Minibinder variants against L-threonylcarbamoyladenylate synthase

The target was L-threonylcarbamoyladenylate synthase from Acidobacteriota, possibly a single domain of it.

Target sequence: MGERDKRTRIIADGEEARREAKRIIEGGGLIAFLTDTFYGLGADPFNRAAIQSIFRLKGRDEGKPILVIASDMEAASRLIAERTPLFDLFSRQFWPGPLTLVVRAAKDVPEELTAGTGTVGVRIPAVEAVRELVHICGGALTATSANPSGAEPALTAEMVFDYFPTGLDLIVDGGPARLDRPSTVLDVSSGEARIIREGAISRRELESLVAGS

Starting binder: SFSDIAQGWEKRSIEELKKILKALMREVKVIMETTGGDSKEEKKLLEQQEKLLKLMEENPEKIREYMKEYIKVMRKFGKLSHKYLKKHYGDEQ

Modelled complex:
């Protein structure tokens, strides 16, 4: 029986779920987990085949980069070609928090993740439980929404299962999502900070930091 | 408005400016790989970059004058990159 024919497992977050998530991620598999915003699809961001499986599962355009959640700055730094003054300015102020920074990707970040842009979106989320799960899984996980492309974000493990009754190795049930706004996405890859998407952090907050520095 | 990474370049030595130029040339290469490099706007910027690089090589004593114009060209590449990335990242959850 192939991996995609098996019924998707659901395990409540805890020691067992985290042990299984670690094993699955190390083996190049796919999980769903509660992020700091919605449920996301987690894979090893350095595993090309796992990333390709996300695109197939979601029906996602391969020209769309996938964001990465990191447990800490050491893990985030492994994804980044160079820590620039702009990166340091915004990460110091807003991380951990709901800010995704688009940066030049490190050499070993797969093109499947960057979608050929040479950049990666990275976030260290404010929720400790999320950072702990990501840390156990190697320090970084993909975090694209756990739904078919075009569908509503999944706010519960049950919604994830309804979308993917097969095709995922595990759903880590972290309970219902606490926030329904996406992260703010800020491009710091080319020498000036430019807002890609205003989300949980407002344009005014971002602009105040630049003016005050 | 957001800060400009080129600030402070006027105080740098000639050798430091040469290192900055190499870094900016690498940035252009990455942008071209990302965006495809085929638009009329990109071609015009590449021509402007090439002319400025030749002028700086031929006139090292005027590198600060040409660097000011080169940074303007680089800002335009940055705006193109951002427009491209906004299209690609803009619907990400």
């Amino acid at each position: 029986m192939g991996e995609r024919d098996k019924r998707t497992r659901i395990i409540a977050d805890g020691e067992e779920a985290r042990r299984e998530a670690k094993r699955i991620i190390e083996g190049g598999g796919l999980i769903a987990f509660l992020t700091d915003t919605f449920y996301g699809l987690g894979a090893d961001p350095f595993n090309r085949a796992a990333i390709q499986s996300i695109f197939r599962l979601k029906g996602r355009d391969e020209g769309k980069p996938i964001l990465v959640i990191a447990s800490d700055m050491e893990a985030a730094s492994r994804l980044i070609a160079e820590r620039t003054p702009l990166f340091d300015l915004f990460s110091r102020q807003f991380w951990p928090g709901p800010l995704t920074l688009v940066v030049r990707a490190a050499k070993d970040v797969p093109e499947e993740l960057t979608a050929g842009t040479g950049t990666v979106g990275v976030r260290i989320p404010a929720v400790e439980a999320v950072r702990e799960l990501v840390h156990i899984c190697g320090g970084a996980l993909t975090a694209t929404s756990a739904n078919p492309s075009g569908a509503e974000p999944a706010l519960t493990a049950e919604m994830v299962f309804d979308y993917f009754p097969t095709g995922l190795d595990l759903i880590v049930d972290g309970g219902p999502a606490r926030l329904d706004r996406p992260s703010t996405v800020l491009d710091v890859s080319s020498g000036e900070a430019r807002i890609i998407r205003e989300g949980a952090i407002s344009r005014r907050e971002l602009e105040s930091l630049v003016a005050g520095s | 408005s957001f800060s400009d990474i080129a600030q402070g370049w006027e105080k740098r030595s000639i050798e430091e400016l040469k290192k900055i130029l190499k870094a900016l040339m690498r940035e252009v290469k990455v942008i071209m790989e990302t965006t495809g490099g085929d638009s009329k706007e990109e071609k015009k910027l590449l021509e402007q970059q090439e002319k400025l690089l030749k002028l700086m090589e031929e006139n090292p004593e005027k590198i600060r004058e040409y660097m000011k114009e080169y940074i303007k060209v680089m800002r335009k590449f940055g705006k193109l990159s951002h427009k491209y990335l906004k299209k690609h990242y803009g619907d990400e959850q």

All structures and binding effects here were computed, and only experiments could confirm them.

K86Y, in the binder's third helix, ranked lower than the starting design. It exchanged a flexible positive side chain for an aromatic ring, but neither design could be placed reliably on the target, so contacts could not explain the drop.

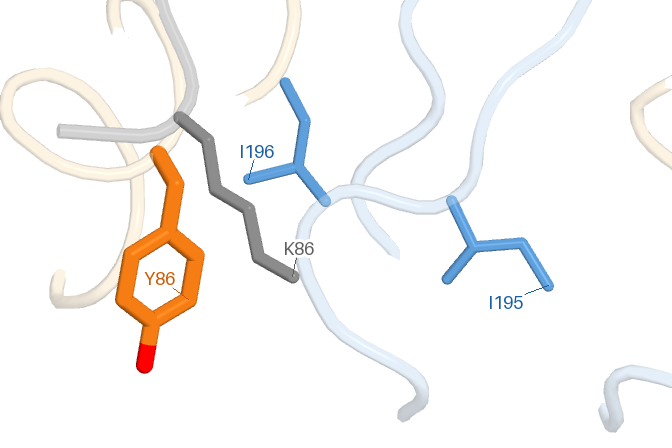
K86Y near target I195 and I196, with the old side chain in gray, the new one in orange and target residues in blue. Each close-up shows one of several predicted models, with close polar atoms joined by dashes; the text goes by what most predictions agree on, which may be fewer bonds.

R75K, also in helix 3, ranked about level with the start. The mutation preserved the positive charge, and the binder's placement remained uncertain.

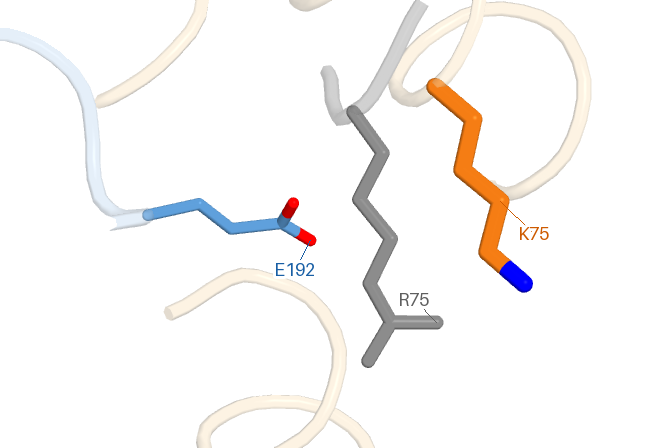
R75K with target E192.

E92D, in the binder's C-terminal tail, made no real difference either. Shortening the acidic side chain by one carbon left the docking unresolved, and the start remained the running best.

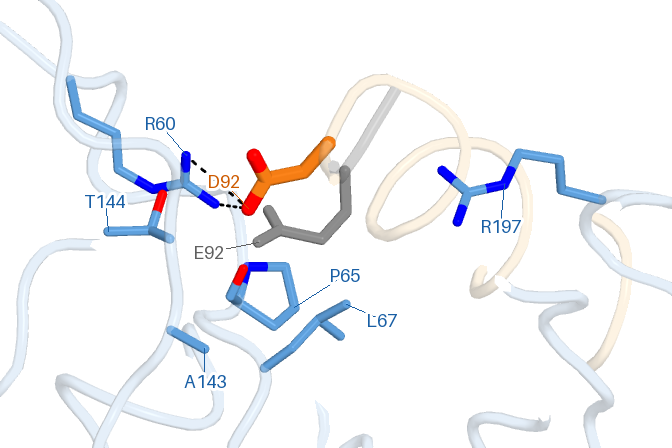
E92D with target R60, L67, R197 and their neighbors.

G36E, in the loop after helix 1, was a far better predicted binder and became the running best. The complex now had a well-defined arrangement, yet binder E36 made no consistent contact with the target. The benefit may have been indirect: glycine allows many backbone conformations, and replacing it could have steadied the loop.

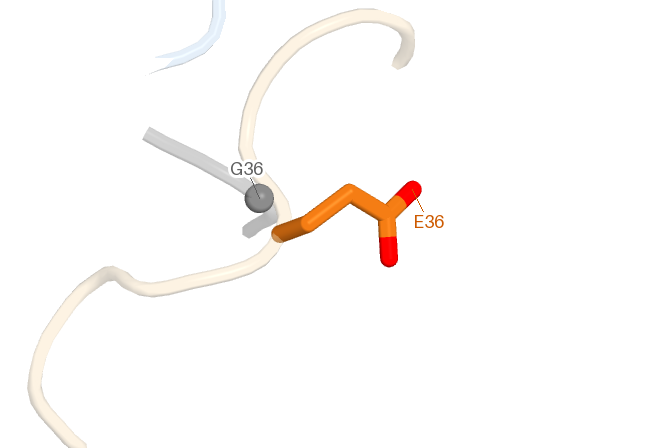
G36E, with the old binder laid onto the new pose and no target residue close enough to draw.

L85N, in helix 3, was predicted to weaken binding and was dropped. The leucine had rested against target T117 and T119, whereas asparagine hydrogen-bonded to target D187 and S189. Some contacts formed elsewhere, but binder H82 lost its own hydrogen bond to D187, and binder K86 left target I196. The new polar bonds apparently did not make up for removing a hydrophobic side chain and disturbing its neighbors.

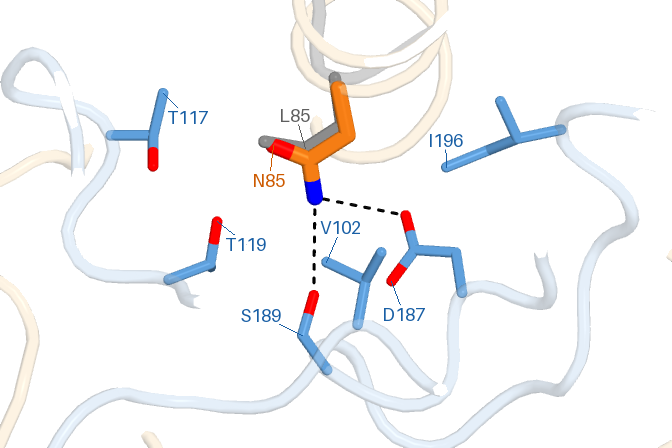
L85N with target T117, T119, D187 and S189.

I5E, in the N-terminal loop, ranked far below the running best. The isoleucine had lain against target P85 while its backbone hydrogen-bonded to that of target G191. With glutamate, the binder no longer docked convincingly. A charge is a poor partner for a proline ring, so the mutation probably removed a hydrophobic anchor.

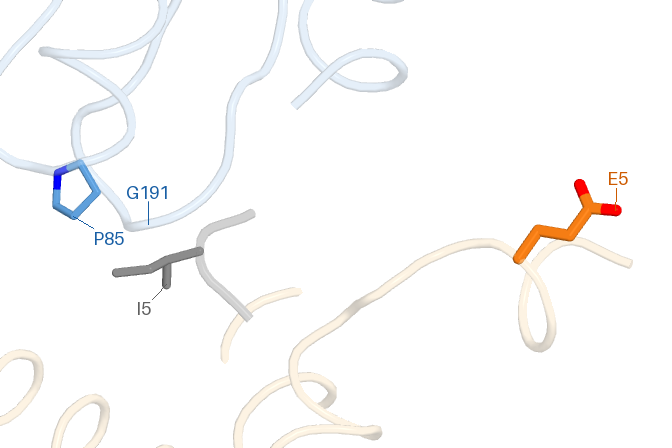
I5E laid onto the earlier design's pose, with target P85 and G191.

I31D, in helix 1, was expected to hurt badly. The isoleucine had contacted target R104 and S190, and the variant had no dependable placement. Aspartate might seem a natural partner for arginine, but arginine also offers a long hydrocarbon stem for packing. Lost nonpolar surface and aspartate's low helix propensity were both plausible causes.

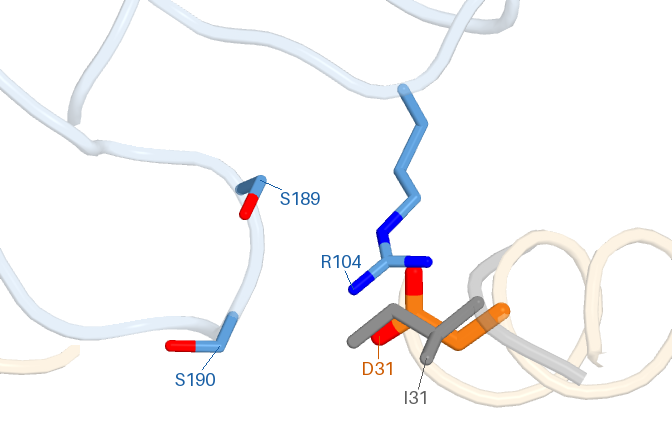
I31D laid onto the earlier design's pose, with target R104, S189 and S190.

Y84L, in helix 3, was a poorer predicted binder. The tyrosine had leaned on target T117, while leucine found no lasting partner, perhaps because it lacked the ring's reach. Farther away, binder R26 gained contact with target E82, but binder S1 lost target E192 and R194, and binder F2 lost target F90.

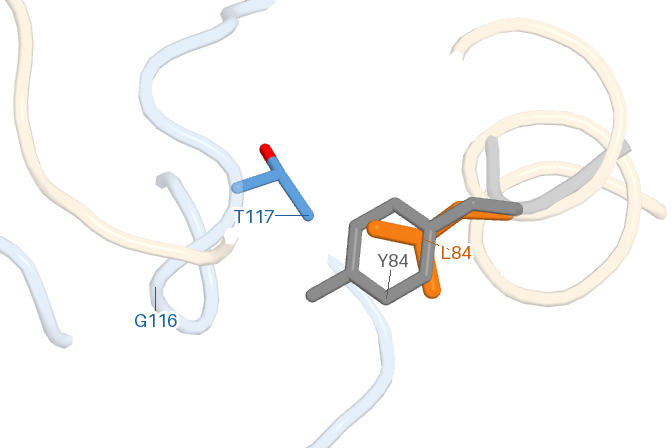
Y84L with target G116 and T117.

F77M, in the same helix, ranked far worse. Both side chains touched target S190, so the local contact did not explain the size of the loss. Binder E27 and V30 picked up contacts around target T84, while binder S1, F2 and D4 lost theirs with target R194, I195 and E192, respectively. The rigid ring may have helped hold the binder in register.

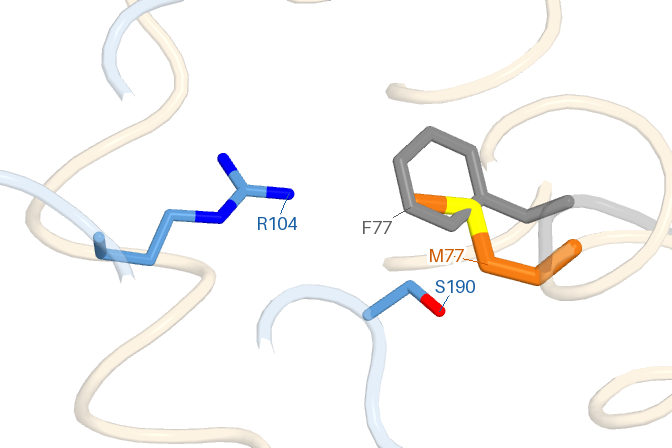
F77M with target R104 and S190.

D38Q, in the loop after helix 1, ranked higher and joined G36E in the running best. The aspartate had no regular target partner, and glutamine only grazed target R104. Binder R26 gained a hydrogen bond to the backbone of target R83, and binder E27 traded its bond to the target G191 backbone for contacts with target T84 and P85. Binder I31 and K86 lost some packing. Removing a charge from the loop may have helped indirectly, by changing how helix 1 sat.

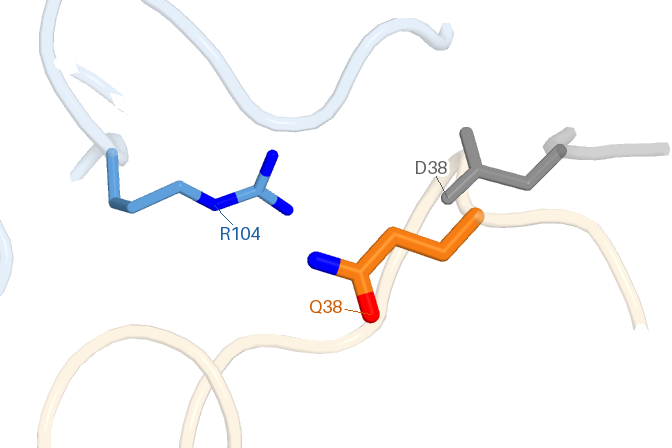
D38Q with target R104.

K79Y, in helix 3, ranked below the new running best. The lysine had only brushed target R194, and tyrosine was similarly marginal against target E192 and R194. Such faint contacts offered no clear explanation.

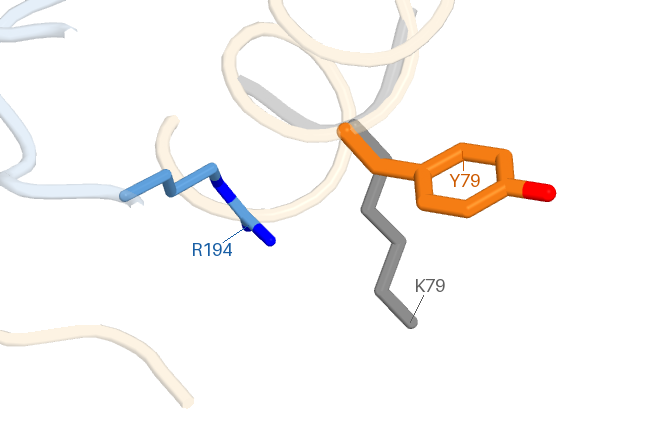
K79Y with target R194.

S3I, in the N-terminal loop, left the ranking essentially unchanged and was not kept. Isoleucine retained serine's backbone hydrogen bond with target A193 and its contact with target V210, and added target F90, L206 and E207. However, binder F2 lost F90, and binder S1 lost its hydrogen bond to target E192. The larger side chain may simply have competed for surface that its neighbor already covered.

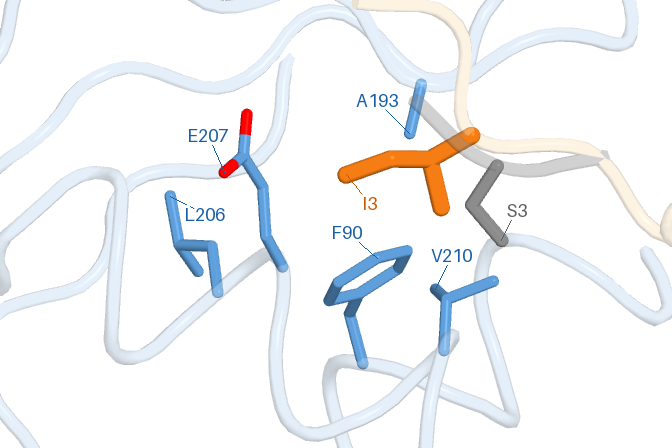
S3I with target F90, A193, L206, E207 and V210.

E27M, in helix 1, was predicted to strengthen binding and was carried forward with G36E+D38Q. The glutamate had lain along target T84, P85 and L86, hydrogen-bonding to T84 and the L86 backbone. Methionine settled against target S190 and G191 instead. Binder I5 regained its backbone bond with G191 and binder I31 returned to target R104, although a few other helix 1 contacts disappeared. Methionine is cheaper to bury than a carboxylate, which may have outweighed the lost hydrogen bonds.

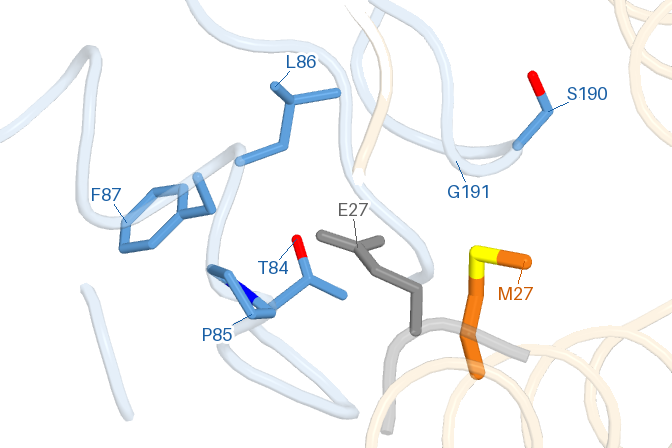
E27M with target T84, P85, L86, S190 and G191.

K79L was a much poorer predicted binder than this running best. Leucine made fuller contact with target R194 than the lysine had, and binder R75 formed a salt bridge with target E192. Meanwhile, binder S1 lost its hydrogen bond to E192, and binder S3 lost both target V210 and its backbone bond with target A193. Loosening the N-terminus probably cost more than the helix gained. Together with K79Y, this suggested that the edge position suited a flexible, charged residue.

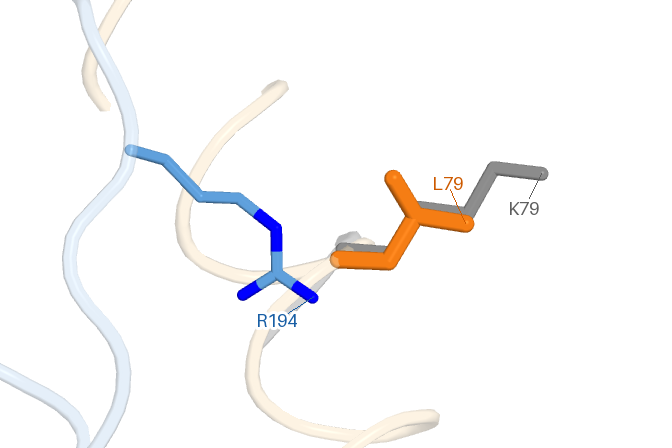
K79L with target R194.

R75Y ranked far lower as well. The arginine had lain against target E192, whereas tyrosine hardly reached E192 or target R194. Binder F2 also lost target F90 and its backbone bond with target A193. A positive charge near E192 seemed useful, consistent with the neutral R75K result, though that comparison involved designs of uncertain placement.

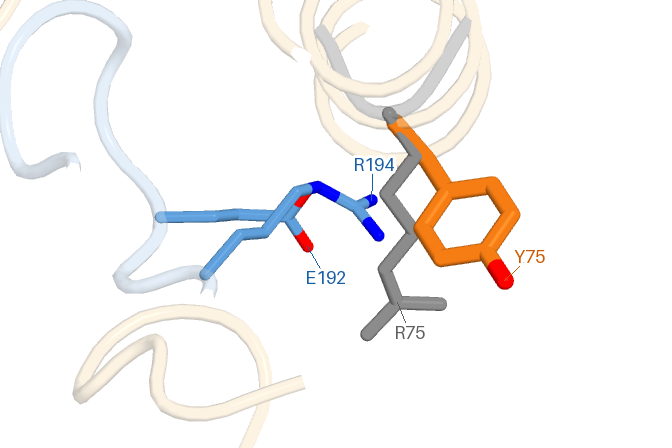
R75Y with target E192 and R194.

I31Y was expected to hurt. Tyrosine kept the contact with target R104 and added packing and hydrogen bonds to the backbone at target S189 and S190, while binder E92 lost target L67. The contacts alone did not account for the decline. With aspartate also disfavored, a moderately sized aliphatic side chain looked like the better fit.

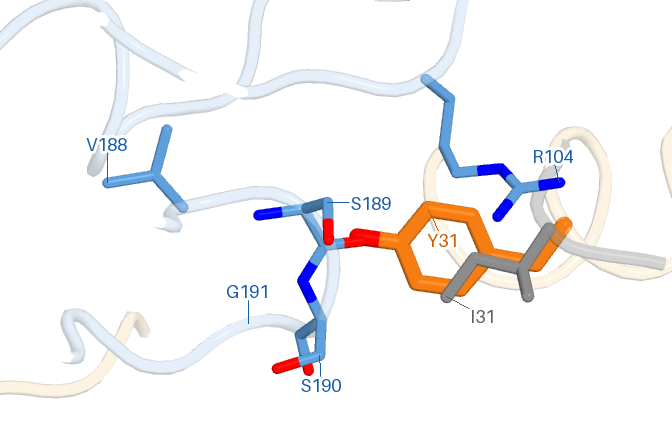
I31Y with target R104, S189 and S190.

Q93M, at the C-terminus, ranked about the same and was not retained. Glutamine had touched only target F38. Methionine also reached target T35, G40, A143, T144 and S145, and its backbone hydrogen-bonded to target R197. The cost of ordering a mobile chain end may have canceled the extra packing.

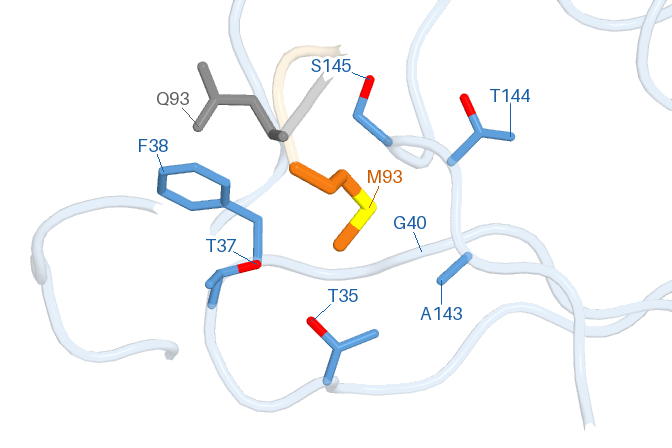
Q93M with target T35, F38, G40, A143, T144 and S145.

L85V was roughly neutral, so leucine stayed. Valine contacted target D187 in place of target T117 and T119, and binder I31 gained target S190. Since asparagine had also shifted toward D187 but ranked worse, hydrophobic character seemed to matter more here than the exact partners.

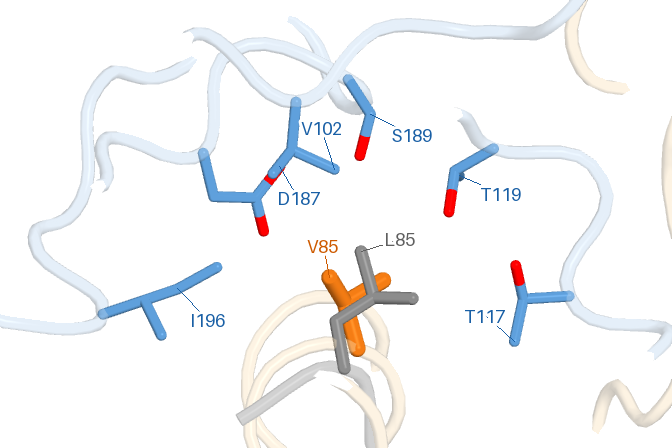
L85V with target T117, T119 and D187.

The best design overall was G36E+D38Q+E27M, which ranked far above the start and had a confidently predicted interface.

Final binder: SFSDIAQGWEKRSIEELKKILKALMRMVKVIMETTEGQSKEEKKLLEQQEKLLKLMEENPEKIREYMKEYIKVMRKFGKLSHKYLKKHYGDEQ

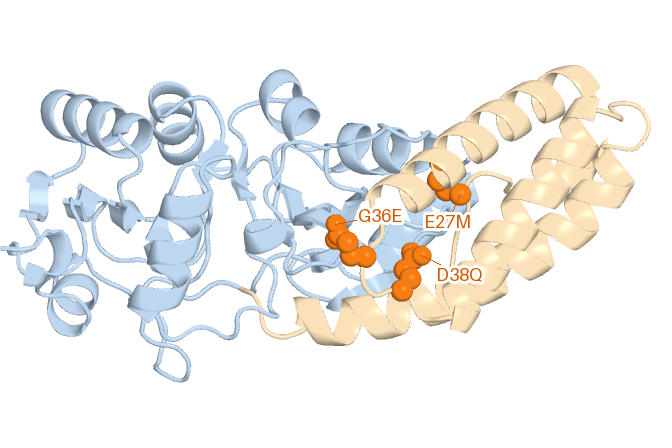
The final complex, with the target in pale blue, the binder in pale orange and side chains that differ from the start as orange spheres.

The predictions favored a binder whose N-terminus lay closely along the target's G191 to I195 stretch. Binder F2 and S3 made backbone hydrogen bonds with target A193, the F2 ring sat among target F90, L186, I195, L206 and V210, and hydrophobic binder I5 covered target P85 and L86. In helix 1, they favored medium-sized nonpolar side chains, with M27 against target S190 and G191 and I31 against target R104. The following loop did better with E36 and Q38, apparently for indirect reasons, since E36 ended up beside the like-charged target E111.

In helix 3, the preferred residues were aromatic at 77 and 84, aliphatic at 85, and positively charged at 75 and 79. Binder H82 and Y89 added hydrogen bonds and packing around target D187, T119 and I196, and binder D91 and E92 formed salt bridges with target K64 and R60, although no variant established how much these mattered. The changes to avoid were acids at binder positions 5 and 31, tyrosine at 31, a polar residue at 85, and large uncharged replacements at 75 and 79. Extra contacts alone did not reliably improve predicted binding, particularly when they came at the expense of the N-terminal anchor.